The starting design was a nanobody that sat against an autophagy-related protein from Steinernema, making contact almost entirely through its CDR3 loop. All structures and binding outcomes here came from computational prediction, and none was measured in an experiment.

Target sequence: MLGPYPKRAMYKKSFQESRNFADRRVQFQRVQQSNPDKVPVIIERYAGETALPEMDSCQFLVHADTTLSQLIYLVRVRLQLTPSQALMLYVNNAMVSSSTTIRRVQRDFANEDGFVYITYASQSAFG

Starting nanobody: QVQLQESGGGLVQPGGSLRLSCAASGSNLGNYTMGWYRQAPGKQREQVATISGSGSTKYADSVKGRFTISRDNAKNTVYLQMNSLKPEDTAVYYCNAISYQGEMEDLGSWGQGTQVTVSS

A model of the two together, with the target as the first chain:
């Protein structure tokens, strides 16, 4: 049985573009209630990125005590990047201190739907 | 929090066998669905095999009949027996405790993986 959400990004619509607010809110609430020690996060490739691969999914759970530096490591492993490949993470299109935990990111920067939105790129993005 | 450590990878000739292990600490795996995944450089990670808490298994078509997933709850460990290995099986292999939400991938439940290289 397939889940209720398709994984295929046919024309690269973002998570917010492919699902309305009500559906995102319901999914967030359900996932958060089932995972009180974790933070639901949307991680997507920067639209202008040409060097890094795109992931086949964008919906992730991250333990609340994970720092952004540790999250960078987890994403690097997930993408199988070599040491020479740079990776930057942006929360709501801005850089946040790498020592910040994902719990604090959720508290301070979560979208109104509840999800934390993160973009990855190989070089400076968003200005 | 579950911490997973993969082991058992290595260099093997085509037609050979390897047994991968995924040892868990920090939490009991007994009710979790566990999966083995693999990723070759430049390719997307693909699901290889899963085993539910009740023991039900699923396999990718490319490995059916050659790979067997199993679990030993007393040792808190999941195994992947890989037989009749082919060069196409070359990848880093990861285990993961699959989340309750099906589509939500738990990044913190992945280890660094174990390399399997199949070459003559």
């Amino acid at each position: 049985m397939l889940g209720p959400y398709p994984k295929r990004a046919m024309y690269k619509k973002s998570f917010q573009e492919s699902r309305n607010f009500a559906d995102r809110r319901v999914q967030f609430q359900r996932v958060q209630q089932s995972n009180p020690d974790k933070v639901p996060v949307i991680i997507e490739r920067y639209a202008g990125e040409t060097a890094l691969p795109e992931m086949d999914s964008c919906q992730f759970l991250v333990h609340a005590d994970t720092t952004l530096s540790q999250l960078i490591y987890l994403v690097r492993v997930r993408l199988q990047l070599t040491p020479s490949q740079a990776l930057m993470l942006y929360v709501n299109n801005a850089m946040v201190s790498s020592s910040t935990t994902i719990r604090r990111v959720q508290r301070d920067f979560a979208n109104e739907d509840g999800f934390v939105y993160i973009t990855y790129a190989s070089q400076s993005a968003f200005g | 929090q579950v911490q997973l450590q993969e082991s058992g990878g290595g260099l093997v000739q085509p037609g050979g066998s390897l047994r991968l292990s995924c040892a868990a600490s920090g939490s009991n795996l007994g009710n979790y669905t566990m999966g083995w995944y693999r990723q070759a450089p430049g390719k997307q990670r693909e699901q290889v095999a899963t085993i539910s808490g009740s023991g039900s298994t699923k396999y990718a078509d490319s490995v059916k009949g050659r790979f067997t997933i199993s679990r030993d709850n007393a040792k808190n460990t999941v195994y992947l027996q890989m037989n009749s290995l082919k060069p196409e099986d070359t990848a880093v292999y990861y285990c993961n405790a699959i989340s309750y939400q099906g589509e939500m991938e738990d990044l913190g439940s992945w280890g660094q993986g174990t390399q399997v290289t199949v070459s003559s």

Numbering runs sequentially along each chain, without an antibody scheme. The binder's E105 and L107 formed backbone hydrogen bonds with a target strand at Q59 and L61, while its M104 nestled among target V31, P40, F60, L61 and F115. Around this core, binder E103, E105 and D106 made salt bridges to target R19, R78 and K38, respectively.

## Candidate 1

Swapping Y to R at position 100 and D to N at position 106 scored below the starting design. Y100 had only grazed target S34, but neutral asparagine could not replace the salt bridge from D106 to target K38. That loss may have mattered, though no reliable pose emerged to show it.

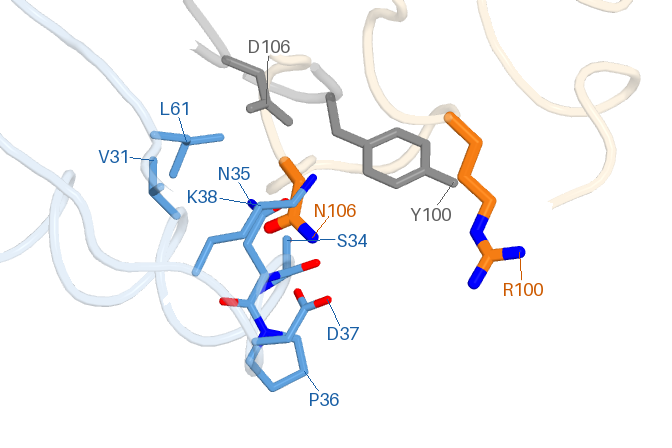
R100 and N106 overlaid on the earlier pose near target S34 and K38, with old side chains gray, new ones orange and target residues blue. Dashes in these pictures mark polar contacts in a single prediction; the description keeps to bonds found in a majority of the models.

## Candidate 2

S to Y at position 99, with G to D at position 108, was predicted to be damaging. The original residues had just brushed target L61 and L74, respectively. With the new placement uncertain, those faint contacts did not explain the decline.

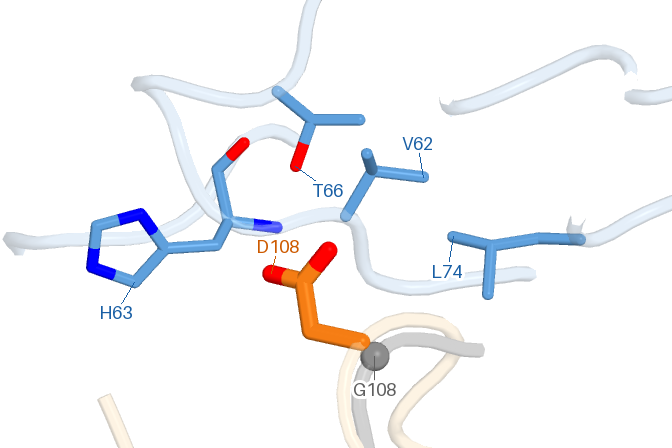
The swap to D108 overlaid on the earlier pose near target V62 and L74.

## Candidate 3

With E to Y at position 103 and E to D at position 105, the nanobody was expected to be a weaker binder. Tyrosine removed the charge facing target R19, and the shorter aspartate may have struggled to reach target S57 and R78. The pose was too uncertain to check.

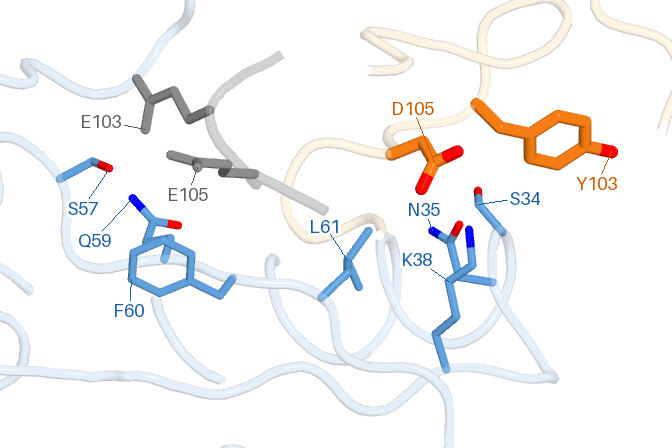
Y103 and D105 overlaid on the earlier pose near target S57 and Q59.

## Candidate 4

L to Y at position 107 and G to S at position 108 together scored below the starting design. L107 had rested against target F60, L74 and R78. No dependable pose resulted, but a larger, hydroxyl-bearing ring may have fitted that surface poorly.

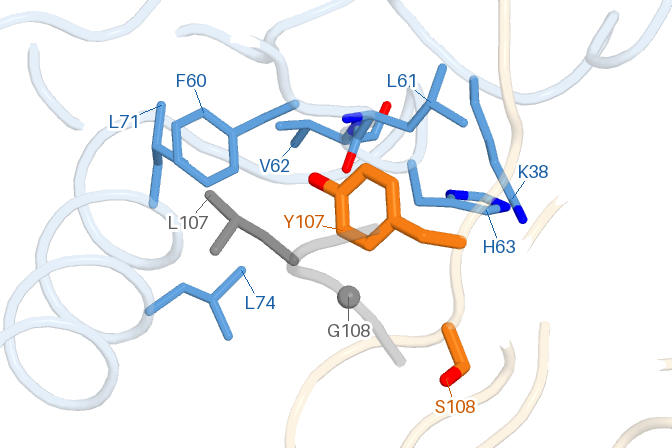
Y107 and S108 overlaid on the earlier pose near target F60 and L74.

## Candidate 5

Combining E to A at position 103 with D to N at position 106 was predicted to be damaging. The swaps removed the charges paired with target R19 and K38, and the binder's position became uncertain. N106 had also appeared in candidate 1, which cast suspicion on it without isolating it.

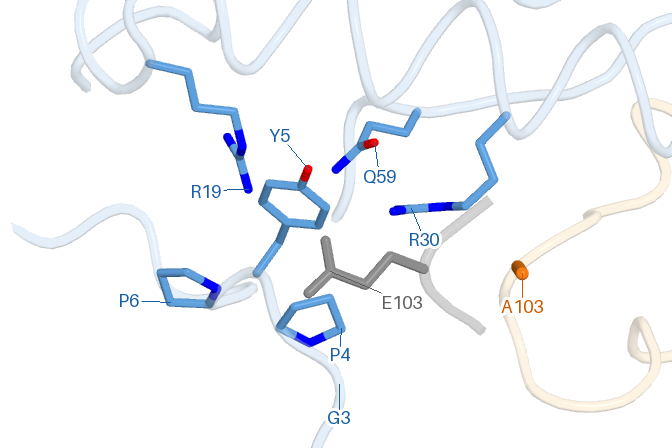
The swap to A103 overlaid on the earlier pose near target R19 and Q59.

## Candidate 6

E to K at position 103, with D to E at position 106, was predicted to be tolerated, scoring about level with the starting design, which was kept. K103 lost the salt bridge to target R19 and only skimmed target Q59, while E106 preserved the bridge to target K38. The pose shifted, costing contacts with target S57, L74 and R78. Tolerance of a charge reversal suggested that position 103 did not need an acid.

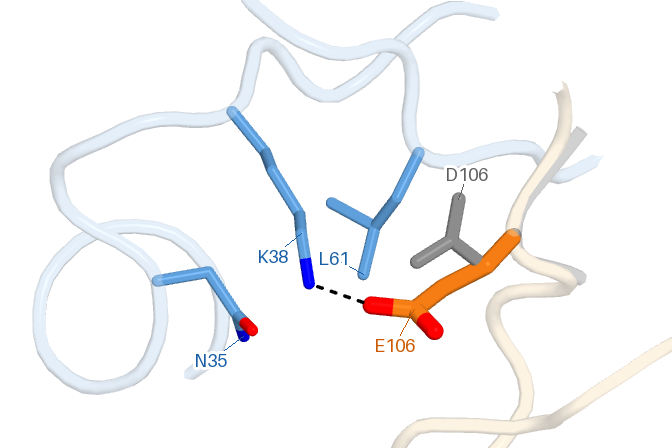
The swap to E106 beside target N35, K38 and L61.

## Candidate 7

E to M at position 105 and D to E at position 106 scored above the starting design, giving a new best design so far. M105 gave up the hydrogen bond to target S57 and the salt bridge to target R78, yet kept its backbone bonds and its packing against target F60 and R78. Methionine plausibly suited that aromatic ring and arginine's hydrocarbon stem. E106 still paired with target K38. As the pose shifted, binder Q101 met target L61, and binder L107 left target L74 and R78.

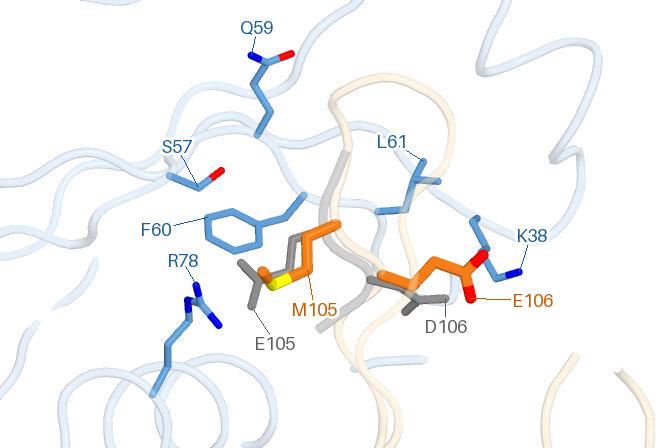
The swaps to M105 and E106 beside target K38, F60 and R78.

## Candidate 8

Q to V at position 101, with L to S at position 107, scored far below candidate 7. Valine could not reproduce the hydrogen bond from Q101 to target N35, and serine offered little to cover target F60 and V62. Either loss could have contributed, and no trustworthy pose remained.

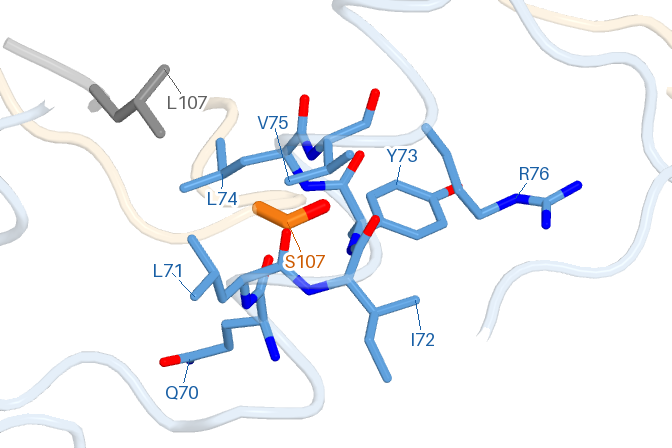
The swap to S107 overlaid on the earlier pose near target L71 and L74.

## Candidate 9

Swapping Q to S at position 101 and M to S at position 104 was predicted to be severely damaging. M104 had occupied the hydrophobic pocket around target V31, P40 and F115. A small polar serine probably left it unfilled, although the uncertain pose and the second swap prevented a firm attribution.

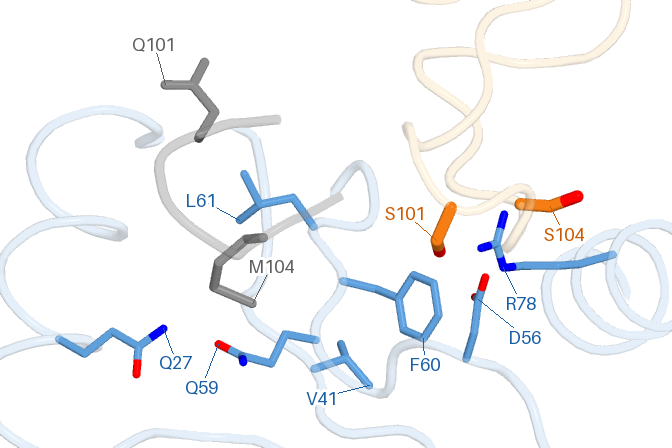
S101 and S104 overlaid on the earlier pose near target Q59, F60 and L61.

## Candidate 10

G to K at position 108 and S to K at position 109 were expected to make a weaker binder than the best design so far. Both original residues had made only glancing contact with target L74. The variant could not be placed reliably, and the contacts left the cause open.

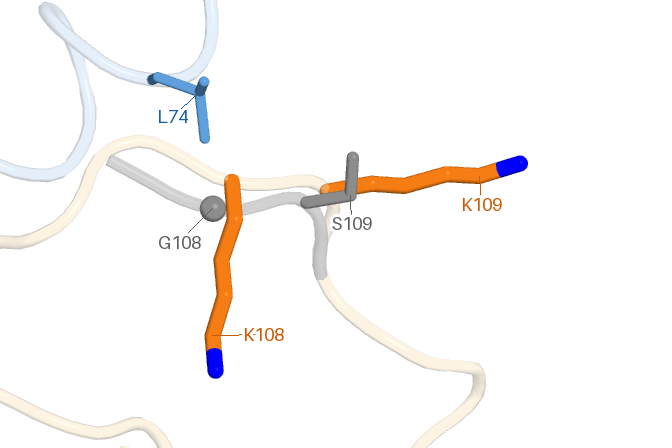
K108 and K109 overlaid on the earlier pose near target L74.

## Candidate 11

The pairing of E to I at position 106 and L to H at position 107 scored far below the best design so far. Isoleucine removed the charge partner of target K38, while histidine put a polar ring where leucine had met target F60 and V62. Both were plausible costs, though the resulting pose was doubtful.

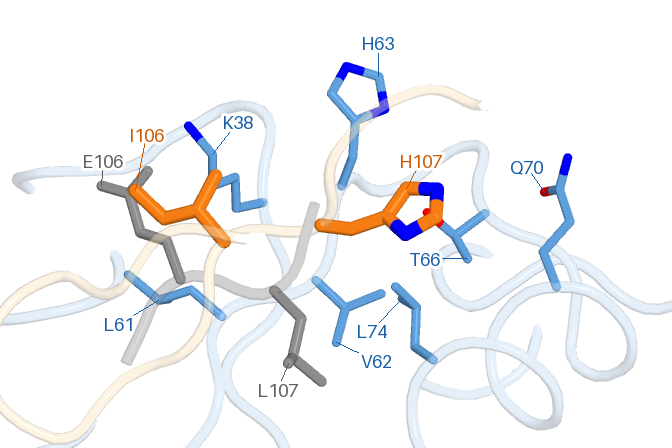
The swaps to I106 and H107 with target K38, L61 and V62.

## Candidate 12

L to F at position 107, with S to A at position 109, was predicted to be damaging. S109 had hardly reached target L74, whereas L107 had lain against target F60 and V62. No clear pose emerged. Since phenylalanine is also hydrophobic, the result hinted that leucine's size and shape mattered.

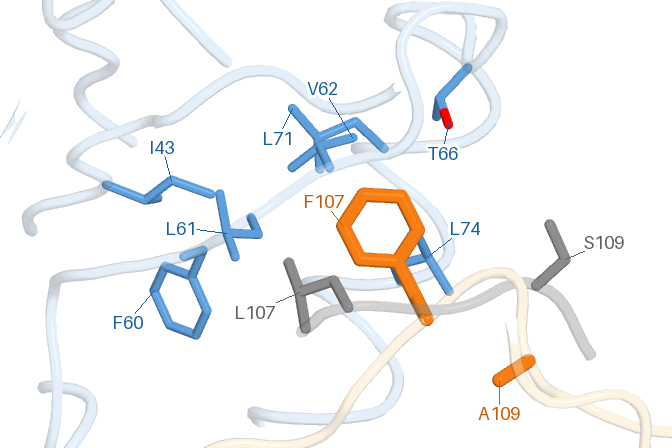
F107 and A109 overlaid on the earlier pose near target F60, V62 and L74.

## Candidate 13

S to R at position 99 and E to S at position 103 scored far above candidate 7, and both were carried forward. S103 traded the salt bridge to target R19 for a hydrogen bond to target Q27 and kept one to target Q59, so a small polar group seemed to fit. Binder L107 also regained target L74. R99, replacing a serine without steady contacts, sat near target K38, a normally repulsive arrangement. The contacts did not fully explain so large a gain.

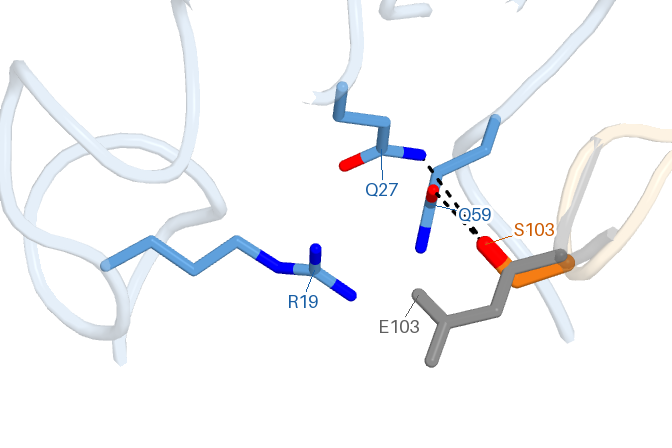
The swap to S103 beside target R19, Q27 and Q59.

## Candidate 14

M to W at position 104, with G to N at position 108, was predicted to be advantageous and became the best design so far. W104 retained methionine's pocket contacts and also reached target I42, suggesting that its broad ring filled the space more completely. N108, like the glycine, only brushed target L74, and binder L107 lost its contact there. Tryptophan was the likelier contributor, but it was not tested alone.

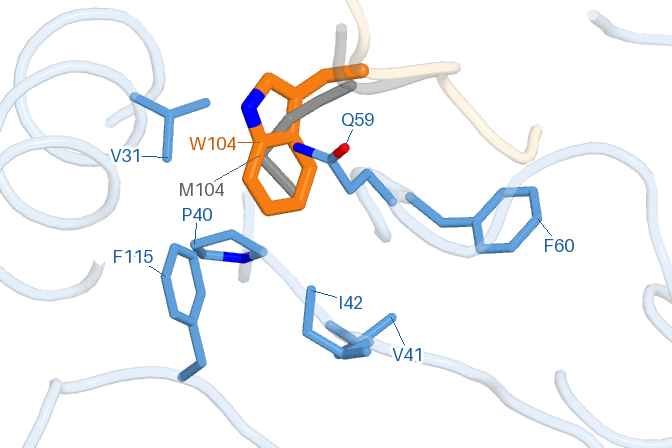
The swap to W104 among target V31, P40, I42, F60 and F115.

## Candidate 15

With N to S at position 28 and Q to D at position 101, the nanobody was expected to be a stronger binder than candidate 14 and replaced it. Position 28, in CDR1, made no lasting contact before or after. D101 stopped packing against target L61, kept the hydrogen bond to target N35 and added a salt bridge to R30 on a target helix, a plausible source of the gain. Elsewhere, binder R99 gained a hydrogen bond to target N35, and framework R45 gained a backbone hydrogen bond with target Q80.

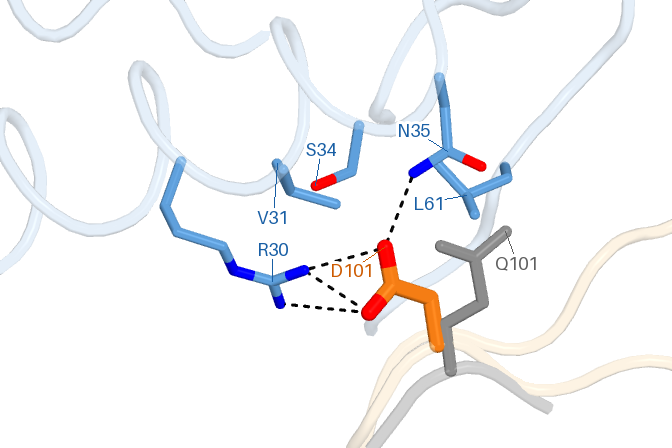
The swap to D101 beside target R30 and N35.

## Candidate 16

W to K at position 104 and E to F at position 106 scored far below the best design so far. Lysine put a charge at the position that had filled the hydrophobic pocket, and phenylalanine removed the acid facing target K38. Both looked chemically mismatched, though no reliable pose confirmed this.

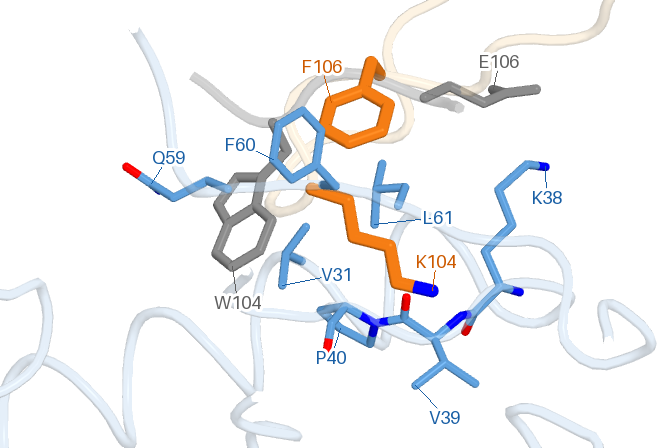
K104 and F106 overlaid on the earlier pose near target K38, P40 and F60.

## The resulting design

Candidate 15 was the best overall and scored far above the starting design, with a confidently predicted interface. It carried S28, R99, D101, S103, W104, M105, E106 and N108.

Final nanobody: QVQLQESGGGLVQPGGSLRLSCAASGSSLGNYTMGWYRQAPGKQREQVATISGSGSTKYADSVKGRFTISRDNAKNTVYLQMNSLKPEDTAVYYCNAIRYDGSWMELNSWGQGTQVTVSS

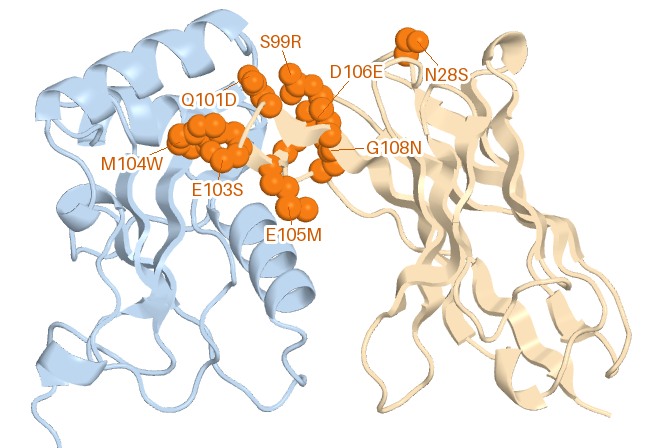
The whole final complex, with the target pale blue, the binder pale orange and side chains that differ from the start as orange spheres.

The predictions favored a CDR3 whose backbone paired with the target strand at Q59 and L61. Along it, they preferred a large hydrophobic residue at position 104 for the pocket, with methionine at 105 and leucine at 107 against target F60. Around that core, they favored acids at 101 and 106, facing target R30 and K38, and a small hydrogen-bonding residue at 103 beside target Q59. Framework R45 and W110 added contacts with target Y73 and V77.

The predictions disfavored designs with serine or lysine at 104, an uncharged residue at 106, or serine or an aromatic ring at 107. Because swaps always came in pairs, these preferences remained inferences. Together they pointed to a binder that filled the pocket, preserved the strand pairing and offered negative charge to target R30 and K38.